The target was a DUF2017 family protein from Verrucomicrobiota.

Target sequence: MRLVEAKDGLFVFHLAKRERALLTHVLKMFPVGSGPVAPLSKSGDEQKLAEHERSLEEALAEQRTEHKRLLDAFLGEQGRFAEDKSGFRLRLTTAQMDWLLRVLNEVRVGLWMKLGRPEELAPLVLAGQLDSVVAMEICALFQSRLLAALGGRQE

Starting nanobody, numbered sequentially along the chain: EVQLLESGGGEVQPGGSLRLSCAASGFTVSWGWMSWYRQAPGKQREWVSTILYLGTTVYAESVKGRFTISRDNAKNTLYLQMSSLRAEDTAVYYCAKSESLFMFDVTNPDNYDYWGQGTLVTVKP

Predicted complex (target, then binder):
Amino acid sequence: MRLVEAKDGLFVFHLAKRERALLTHVLKMFPVGSGPVAPLSKSGDEQKLAEHERSLEEALAEQRTEHKRLLDAFLGEQGRFAEDKSGFRLRLTTAQMDWLLRVLNEVRVGLWMKLGRPEELAPLVLAGQLDSVVAMEICALFQSRLLAALGGRQE
Amino acid sequence: EVQLLESGGGEVQPGGSLRLSCAASGFTVSWGWMSWYRQAPGKQREWVSTILYLGTTVYAESVKGRFTISRDNAKNTLYLQMSSLRAEDTAVYYCAKSESLFMFDVTNPDNYDYWGQGTLVTVKP
């Protein structure tokens, strides 16, 4: 994934065919589920605390549903991946860059949590979790490319 | 066209070291599965090591702590640094690449679509 133009808040990347397939695959994993909020202590006002927990979970679920809808619309948009001789061009606004960074991070962290928050990924490769480890690495790689384009030359 | 070319093999005494190279063309090593395999005379190909997209590395138990897989993205080259070599390490060493984006078993040679010609490593008895 290579930045070919950055002008007026528009970022144009070139993706090889394989890079588009990798990006699409990891984006389609969104959302990776989050667990329920841990139950609160039975001391105090348990009904009020339980209502607060349900309200938070409903708000988070609503946000995930909206993000999923936007992601599906993004991936399904005609011309989103404009084909050329050697691959595809992907055009992103600054807002779309920021949004994709959040989606990629949610997939990566969600997978990490589902794997049991491992300190190292290498043992999981041989334990039948290769697909999840690779997906986490692909997310991080795309995040790195997007961040480099946004932050660019600040040293 | 994907091409893989191994080099760096040779004869070495027990306990010695060698560095194998796999020059790649037709793809970028940082965006693929890459593995080292070896084949001793009269035996099947045996998985040695794999490097993933961001550099996560895994090793066969028989080489862990003695071999190091790495890559140089600028040279588009995969490496295998071998140390503390033993007679059992004598084999033709191959690098391999899969066209699959995801697989469940890096240790199955049928999951790899491209292979180099191999480079011979001989550890004297």
């Amino acid at each position: 994934m290579r930045l070919v133009e950055a002008k007026d808040g528009l970022f144009v990347f070139h993706l090889a065919k394989r890079e588009r397939a990798l990006l699409t695959h990891v984006l389609k994993m969104f959302p990776v589920g989050s667990g329920p909020v841990a139950p609160l202590s039975k001391s105090g006002d348990e009904q009020k605390l339980a209502e607060h927990e349900r309200s938070l979970e409903e708000a988070l679920a609503e946000q995930r549903t909206e993000h999923k809808r936007l992601l599906d619309a993004f991936l399904g948009e005609q011309g989103r991946f404009a084909e050329d001789k050697s691959g595809f061009r992907l055009r992103l606004t600054t807002a779309q860059m920021d949004w994709l960074l959040r989606v990629l991070n949610e997939v990566r962290v969600g997978l990490w949590m589902k794997l049991g928050r491992p300190e190292e990924l290498a043992p999981l490769v041989l334990a039948g979790q290769l697909d999840s480890v690779v997906a986490m690495e692909i997310c991080a790689l795309f995040q790195s490319r997007l961040l480099a384009a946004l932050g660019g030359r600040q040293e | 066209e994907v091409q893989l070319l191994e080099s760096g093999g040779g004869e070495v005494q027990p306990g010695g070291s060698l560095r194998l190279s796999c020059a790649a063309s037709g793809f970028t090593v940082s965006w693929g599965w890459m593995s080292w395999y070896r084949q001793a005379p009269g035996k099947q190909r045996e998985w040695v090591s794999t490097i993933l997209y961001l550099g996560t590395t895994v090793y066969a138990e028989s080489v862990k702590g003695r071999f190091t897989i790495s890559r140089d993205n600028a040279k588009n080259t995969l490496y295998l640094q071998m140390s503390s070599l033993r007679a059992e390490d004598t084999a033709v060493y191959y690098c391999a690449k899969s066209e699959s984006l995801f697989m469940f078993d890096v240790t199955n040679p049928d999951n790899y679509d491209y292979w180099g010609q191999g480079t011979l490593v001989t550890v004297k008895p």

All structures and binding effects here are model predictions, and experiments might show something different.

## Step 1: S100L

S100, in the binder's CDR3, only grazed target R18. Placing leucine there was predicted to weaken binding, so the starting sequence remained the working design. The variant had no reliable pose, leaving no contacts to explain the loss.

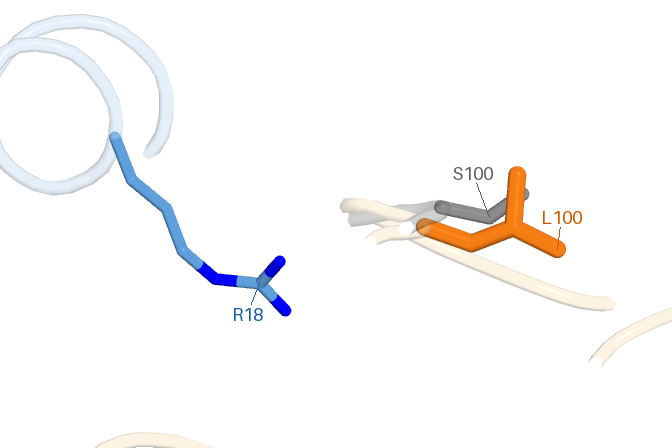
S100L beside target R18, with the old side chain gray, the new one orange and target residues blue. Dashes in these pictures mark polar contacts in a single prediction; the text follows the consensus of the predictions, so the two can differ.

## Step 2: S98R

Binder S98, also in CDR3, likewise made marginal contact with target R18. S98R weakened modelled binding and was dropped. No dependable pose emerged, so repulsion between the two arginines was only a possible explanation.

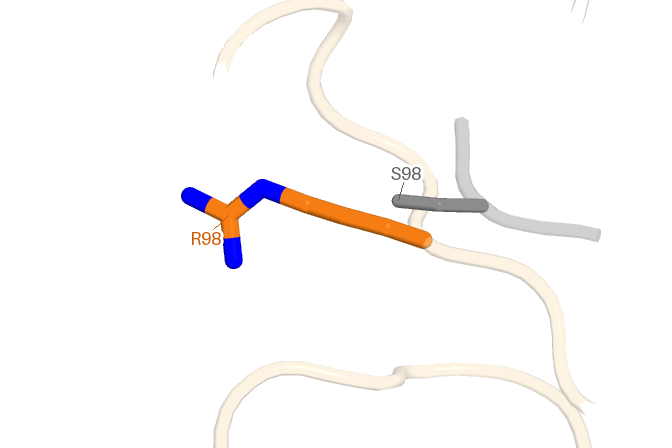
S98R, with no target residue close enough to be drawn.

## Step 3: G32N

G32, in the binder's CDR1, had no steady contact with the target. With G32N, the modelled complex seemed more tightly bound, and the mutation entered the working design. The asparagine lay against target R18 and hydrogen-bonded to it, while binder W33 lost its contact with target V134. Giving the arginine a polar partner probably outweighed that loss.

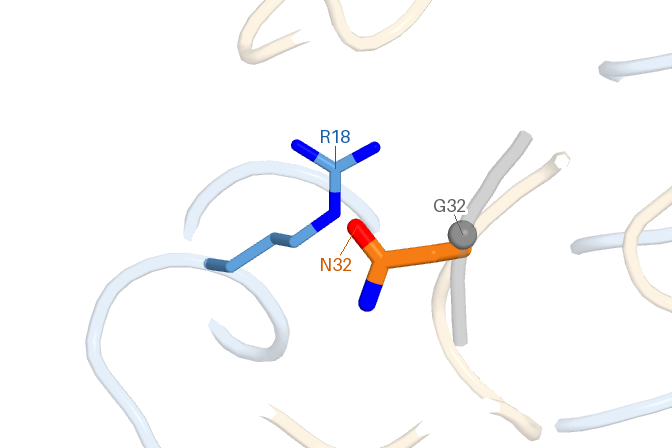
G32N with target R18.

## Step 4: V106F

Binder V106, in CDR3, rested against target L130. When V106F was modelled, it appeared to impair binding severely and was discarded. The variant could not be placed confidently on the target. A phenyl ring may have been too large for the space valine occupied.

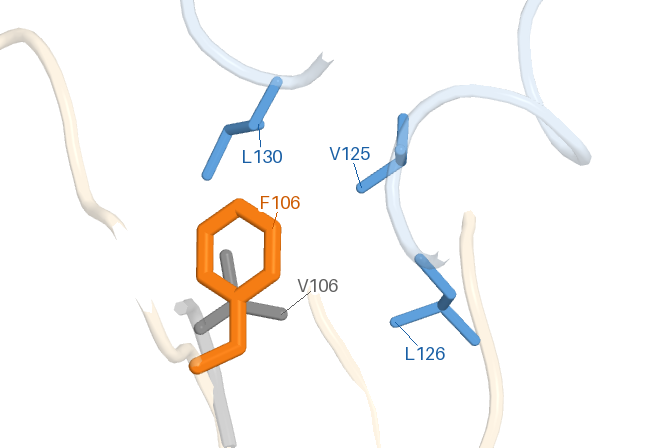
V106F laid onto the earlier design's pose, with target V125, L126 and L130.

## Step 5: Y53L

Binder Y53, in CDR2, hydrogen-bonded to target R18, sat against L22, V134 and I138, and made a backbone hydrogen bond with E137. With Y53L, the binder was predicted to hold the target more loosely, so tyrosine stayed.

Leucine kept only the links to target E137 and I138. Elsewhere, binder W33 reached target V134 and binder L54 reached target A140, while binder L101 left target A21. Leucine probably could not replace both the ring's broad surface and its hydroxyl.

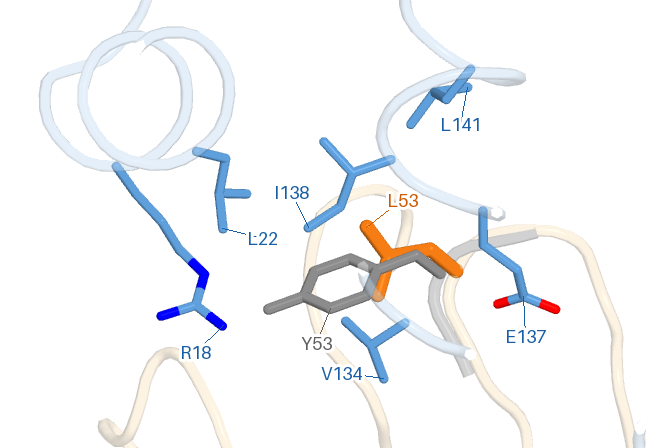
Y53L among target R18, L22, V134, E137, I138 and L141.

## Step 6: F102T

Binder F102, in CDR3, contacted target H25, D131, V134, A135 and I138. With F102T in place, predicted binding was stronger than for the working design, and the mutation was kept. Threonine merely brushed target H25, so the contacts did not explain the gain. The ring may have fitted poorly despite all it touched.

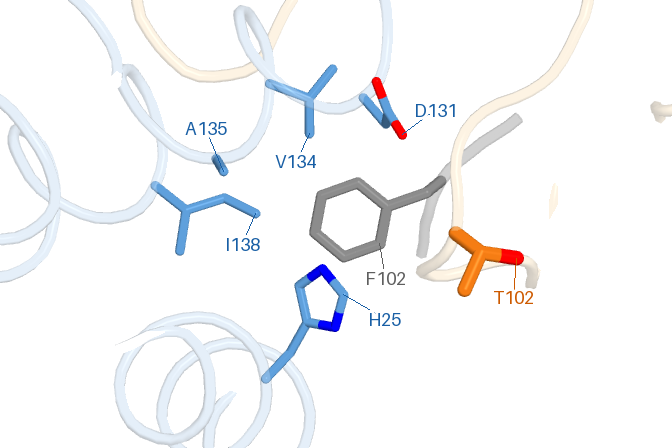
F102T with target H25, D131, V134, A135 and I138.

## Step 7: T56R

Binder T56, in CDR2, lay against target A122 and hydrogen-bonded to E137 through both backbone and side chain. Arginine at this position greatly weakened computed binding and was not retained. It touched target L121 and A122 and formed a salt bridge with E137, while binder W31 lost a contact with target R145. A long, flexible charged residue was apparently a poor substitute for threonine's compact hydrogen bonding.

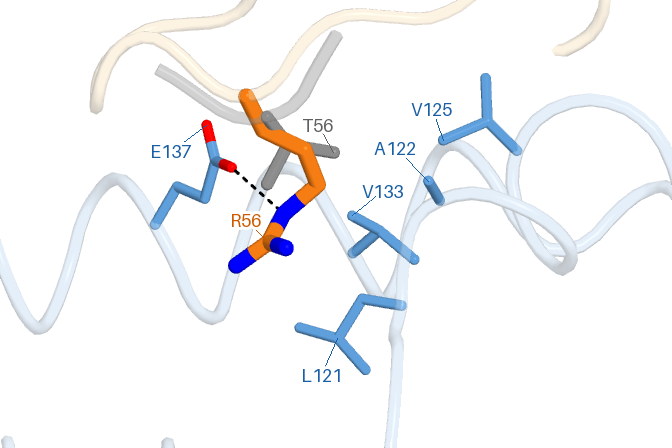
T56R with target L121, A122, V125, V133 and E137.

## Step 8: W33L/F104G

Binder W33, in CDR1, now only skimmed target R18, and binder F104, in CDR3, scarcely reached target L130. W33L/F104G strengthened predicted binding, and both mutations joined the working design.

G104 made a backbone hydrogen bond with target D131, while L33 lightly touched target L130 and V134. Binder T102 settled against target D131, binder L101 exchanged target R18 for H25, and binder L52 left target L130. Removing two underused rings may have let CDR3 sit closer, but neither mutation was tested alone.

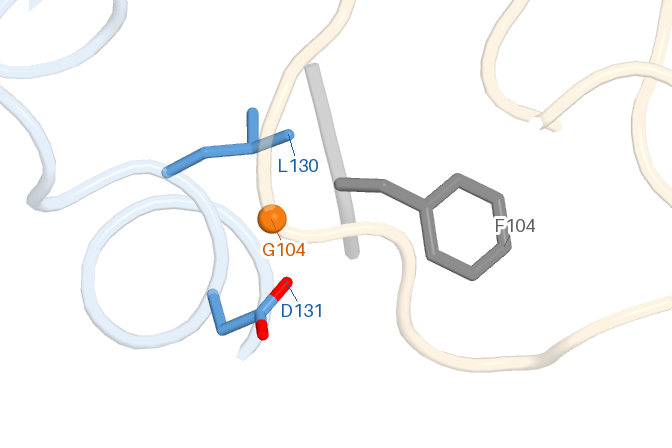
F104G with target L130 and D131.

## Step 9: L52Y

Binder L52, in CDR2, sat against target V134 and E137. With L52Y, the modelled complex seemed far more loosely bound, so leucine stayed.

Tyrosine added target V125 and L130 to those contacts. Binder L101 regained target R18, and binder T102 hydrogen-bonded to target D131 and touched V134. However, binder M103 and G104 lost their backbone hydrogen bonds to target D131, and M103 left target L130. The larger side chain probably displaced this stretch of CDR3.

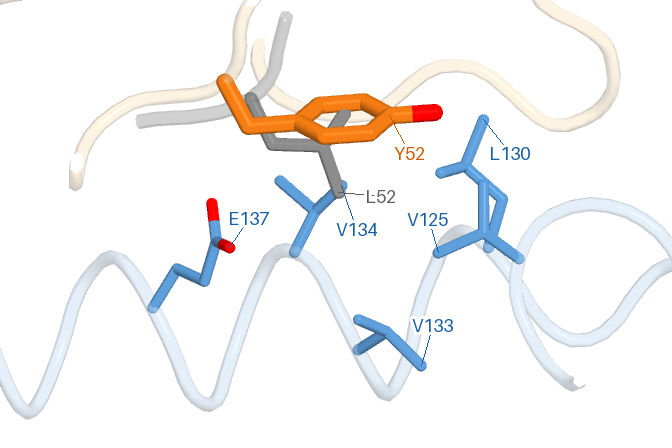
L52Y among target V125, L130, V133, V134 and E137.

## Step 10: W31K/L101M

Binder W31, in CDR1, lay against target M1, E19, L141 and F142 and made a backbone hydrogen bond with R18. Binder L101, in CDR3, touched target A21, L22 and H25. Modelled together, the mutations appeared to impair binding and were set aside.

Methionine kept leucine's contacts, whereas lysine retained only target E19, now with a salt bridge. Binder N32 stopped resting on target R18, and binder K97 no longer sat near that like charge. Losing tryptophan's broad surface was the likelier cause, though the pair was never separated.

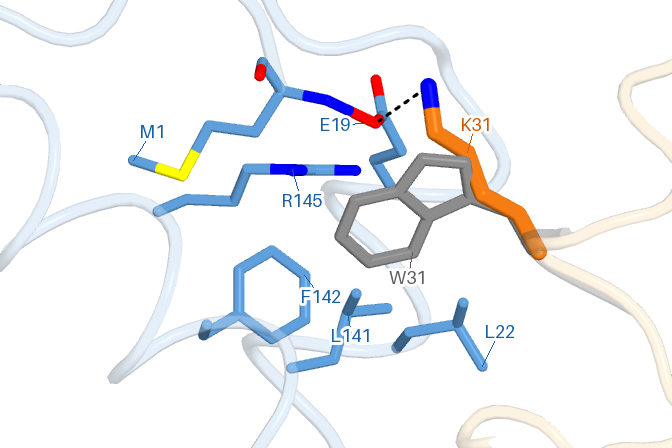
W31K with target M1, E19, L22, L141, F142 and R145.

## Step 11: T107I

Binder T107, in CDR3, made glancing contact with target L126. With T107I, the binder was expected to hold the target about as well as the working design, which stayed unchanged. Isoleucine leaned on target L126, but binder M103 lost target L130, so the two effects may have cancelled.

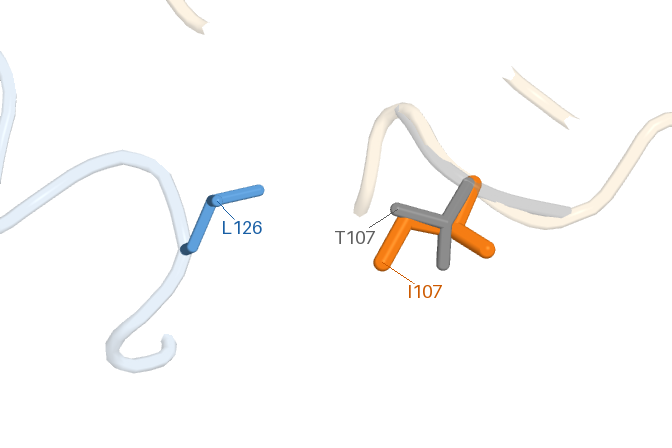
T107I beside target L126.

## Step 12: L52K

Binder L52 still rested on target V134 and E137. With L52K in place, predicted binding was much weaker than for the working design, and the mutation was rejected. No trustworthy pose was obtained. Burying a charge near hydrophobic residues may have cost more than any attraction to target E137 returned.

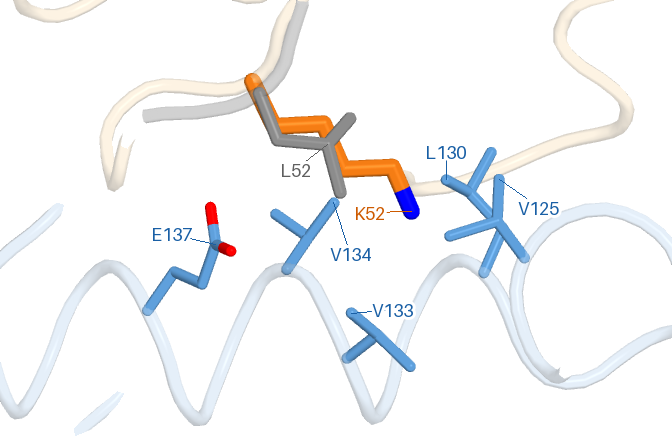
L52K laid onto the earlier design's pose, with target V125, L130, V133, V134 and E137.

## Step 13: D105R

Binder D105, in CDR3, just brushed target L130. This charge reversal left computed binding essentially as it was and was not carried forward. Arginine made the same faint contact, and binder M103 lost its contact with target L130. The position seemed too peripheral for charge to matter much.

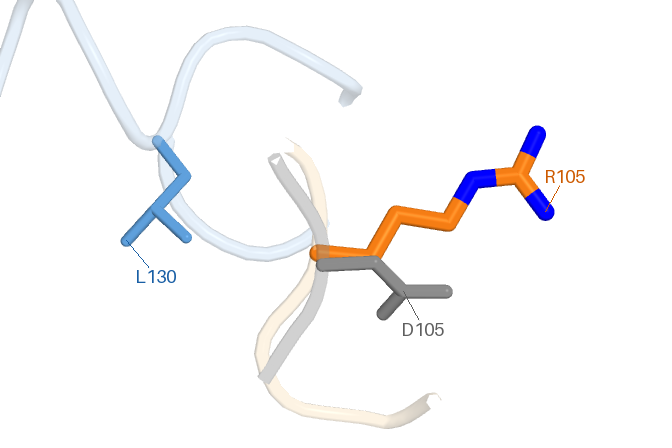
D105R beside target L130.

## Step 14: E99D/T107F

In the binder's CDR3, E99 made a backbone hydrogen bond with target R18, and T107 grazed target L126. E99D/T107F left predicted binding about unchanged and was not adopted.

Aspartate preserved the backbone bond, and phenylalanine lay against target L126. Binder Y53 gained target L141 and binder V58 gained target L126, while binder M103 again lost target L130. As with T107I, hydrophobic contact may simply have shifted between sites.

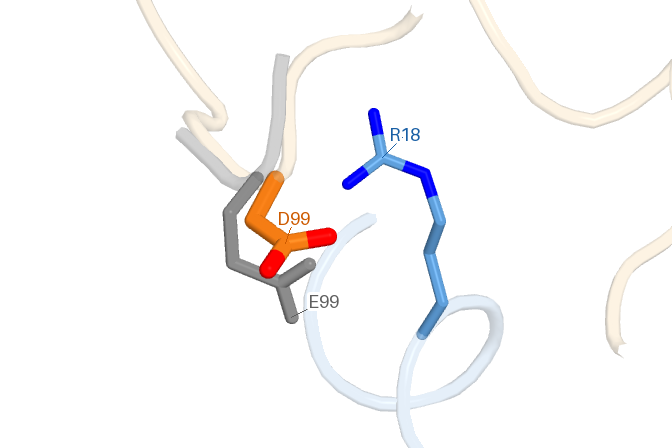
E99D with target R18.

## Step 15: L54F/M103D

Binder L54, in CDR2, touched target E137, A140 and L141, with a backbone hydrogen bond to E137. Binder M103, in CDR3, touched target L130 and made a backbone hydrogen bond with D131. With L54F/M103D, the modelled complex seemed about as tightly bound, and the working design stood.

Phenylalanine kept leucine's contacts and added target S144, while aspartate only skimmed target L130 and D131. Binder G55 gained a backbone bond to target E137, and binder Y53 traded its own for a packing contact. Binder T56 reached target L121, binder L101 left target A21, and binder K97 moved clear of target R18. Gains and losses may have balanced.

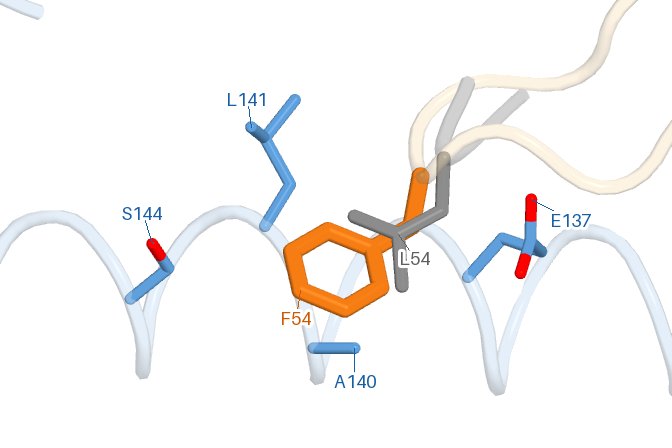
L54F with target E137, A140, L141 and S144.

## The final design

The best design carried G32N/W33L/F102T/F104G and was predicted to bind far more strongly than the start, with a confidently modelled interface.

Final sequence: EVQLLESGGGEVQPGGSLRLSCAASGFTVSWNLMSWYRQAPGKQREWVSTILYLGTTVYAESVKGRFTISRDNAKNTLYLQMSSLRAEDTAVYYCAKSESLTMGDVTNPDNYDYWGQGTLVTVKP

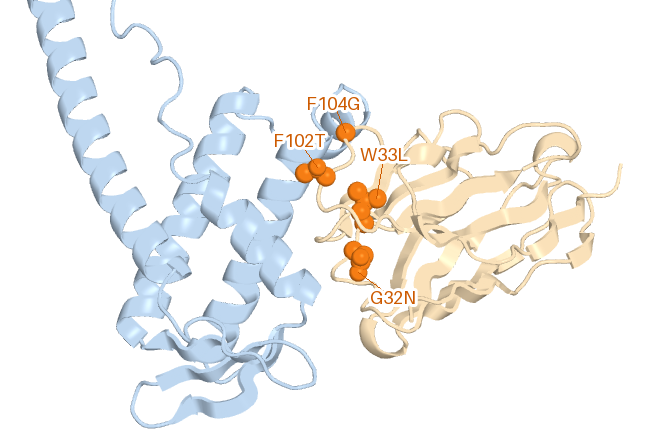
The whole final complex, with the target pale blue, the binder pale orange and side chains that differ from the start as orange spheres.

## What the predictions favored

On this mostly helical site, the predictions favored aromatic residues at binder positions 31 and 53, with tryptophan against target L141 and F142 and tyrosine against target L22, V134 and I138. Binder positions 52 and 106 suited modest aliphatic side chains, facing target V134 and L130 respectively. Binder L54, V58, L101 and framework W47 supplied further hydrophobic contact.

Charged target residues were best met with hydrogen bonds: R18 by binder N32 and Y53, E137 by binder T56 and the CDR2 backbone, and D131 by the backbone of binder M103 and G104. Smaller residues were preferred to rings at binder position 102 and, as a pair, at 33 and 104. Positions 105 and 107 tolerated change without benefit.

The predictions argued against bulky rings at binder positions 52 and 106, lysine at 52, leucine at 53, and the larger residues tried in place of serines 98 and 100. They also argued against trading a well-fitted side chain for a salt bridge, most clearly at position 56.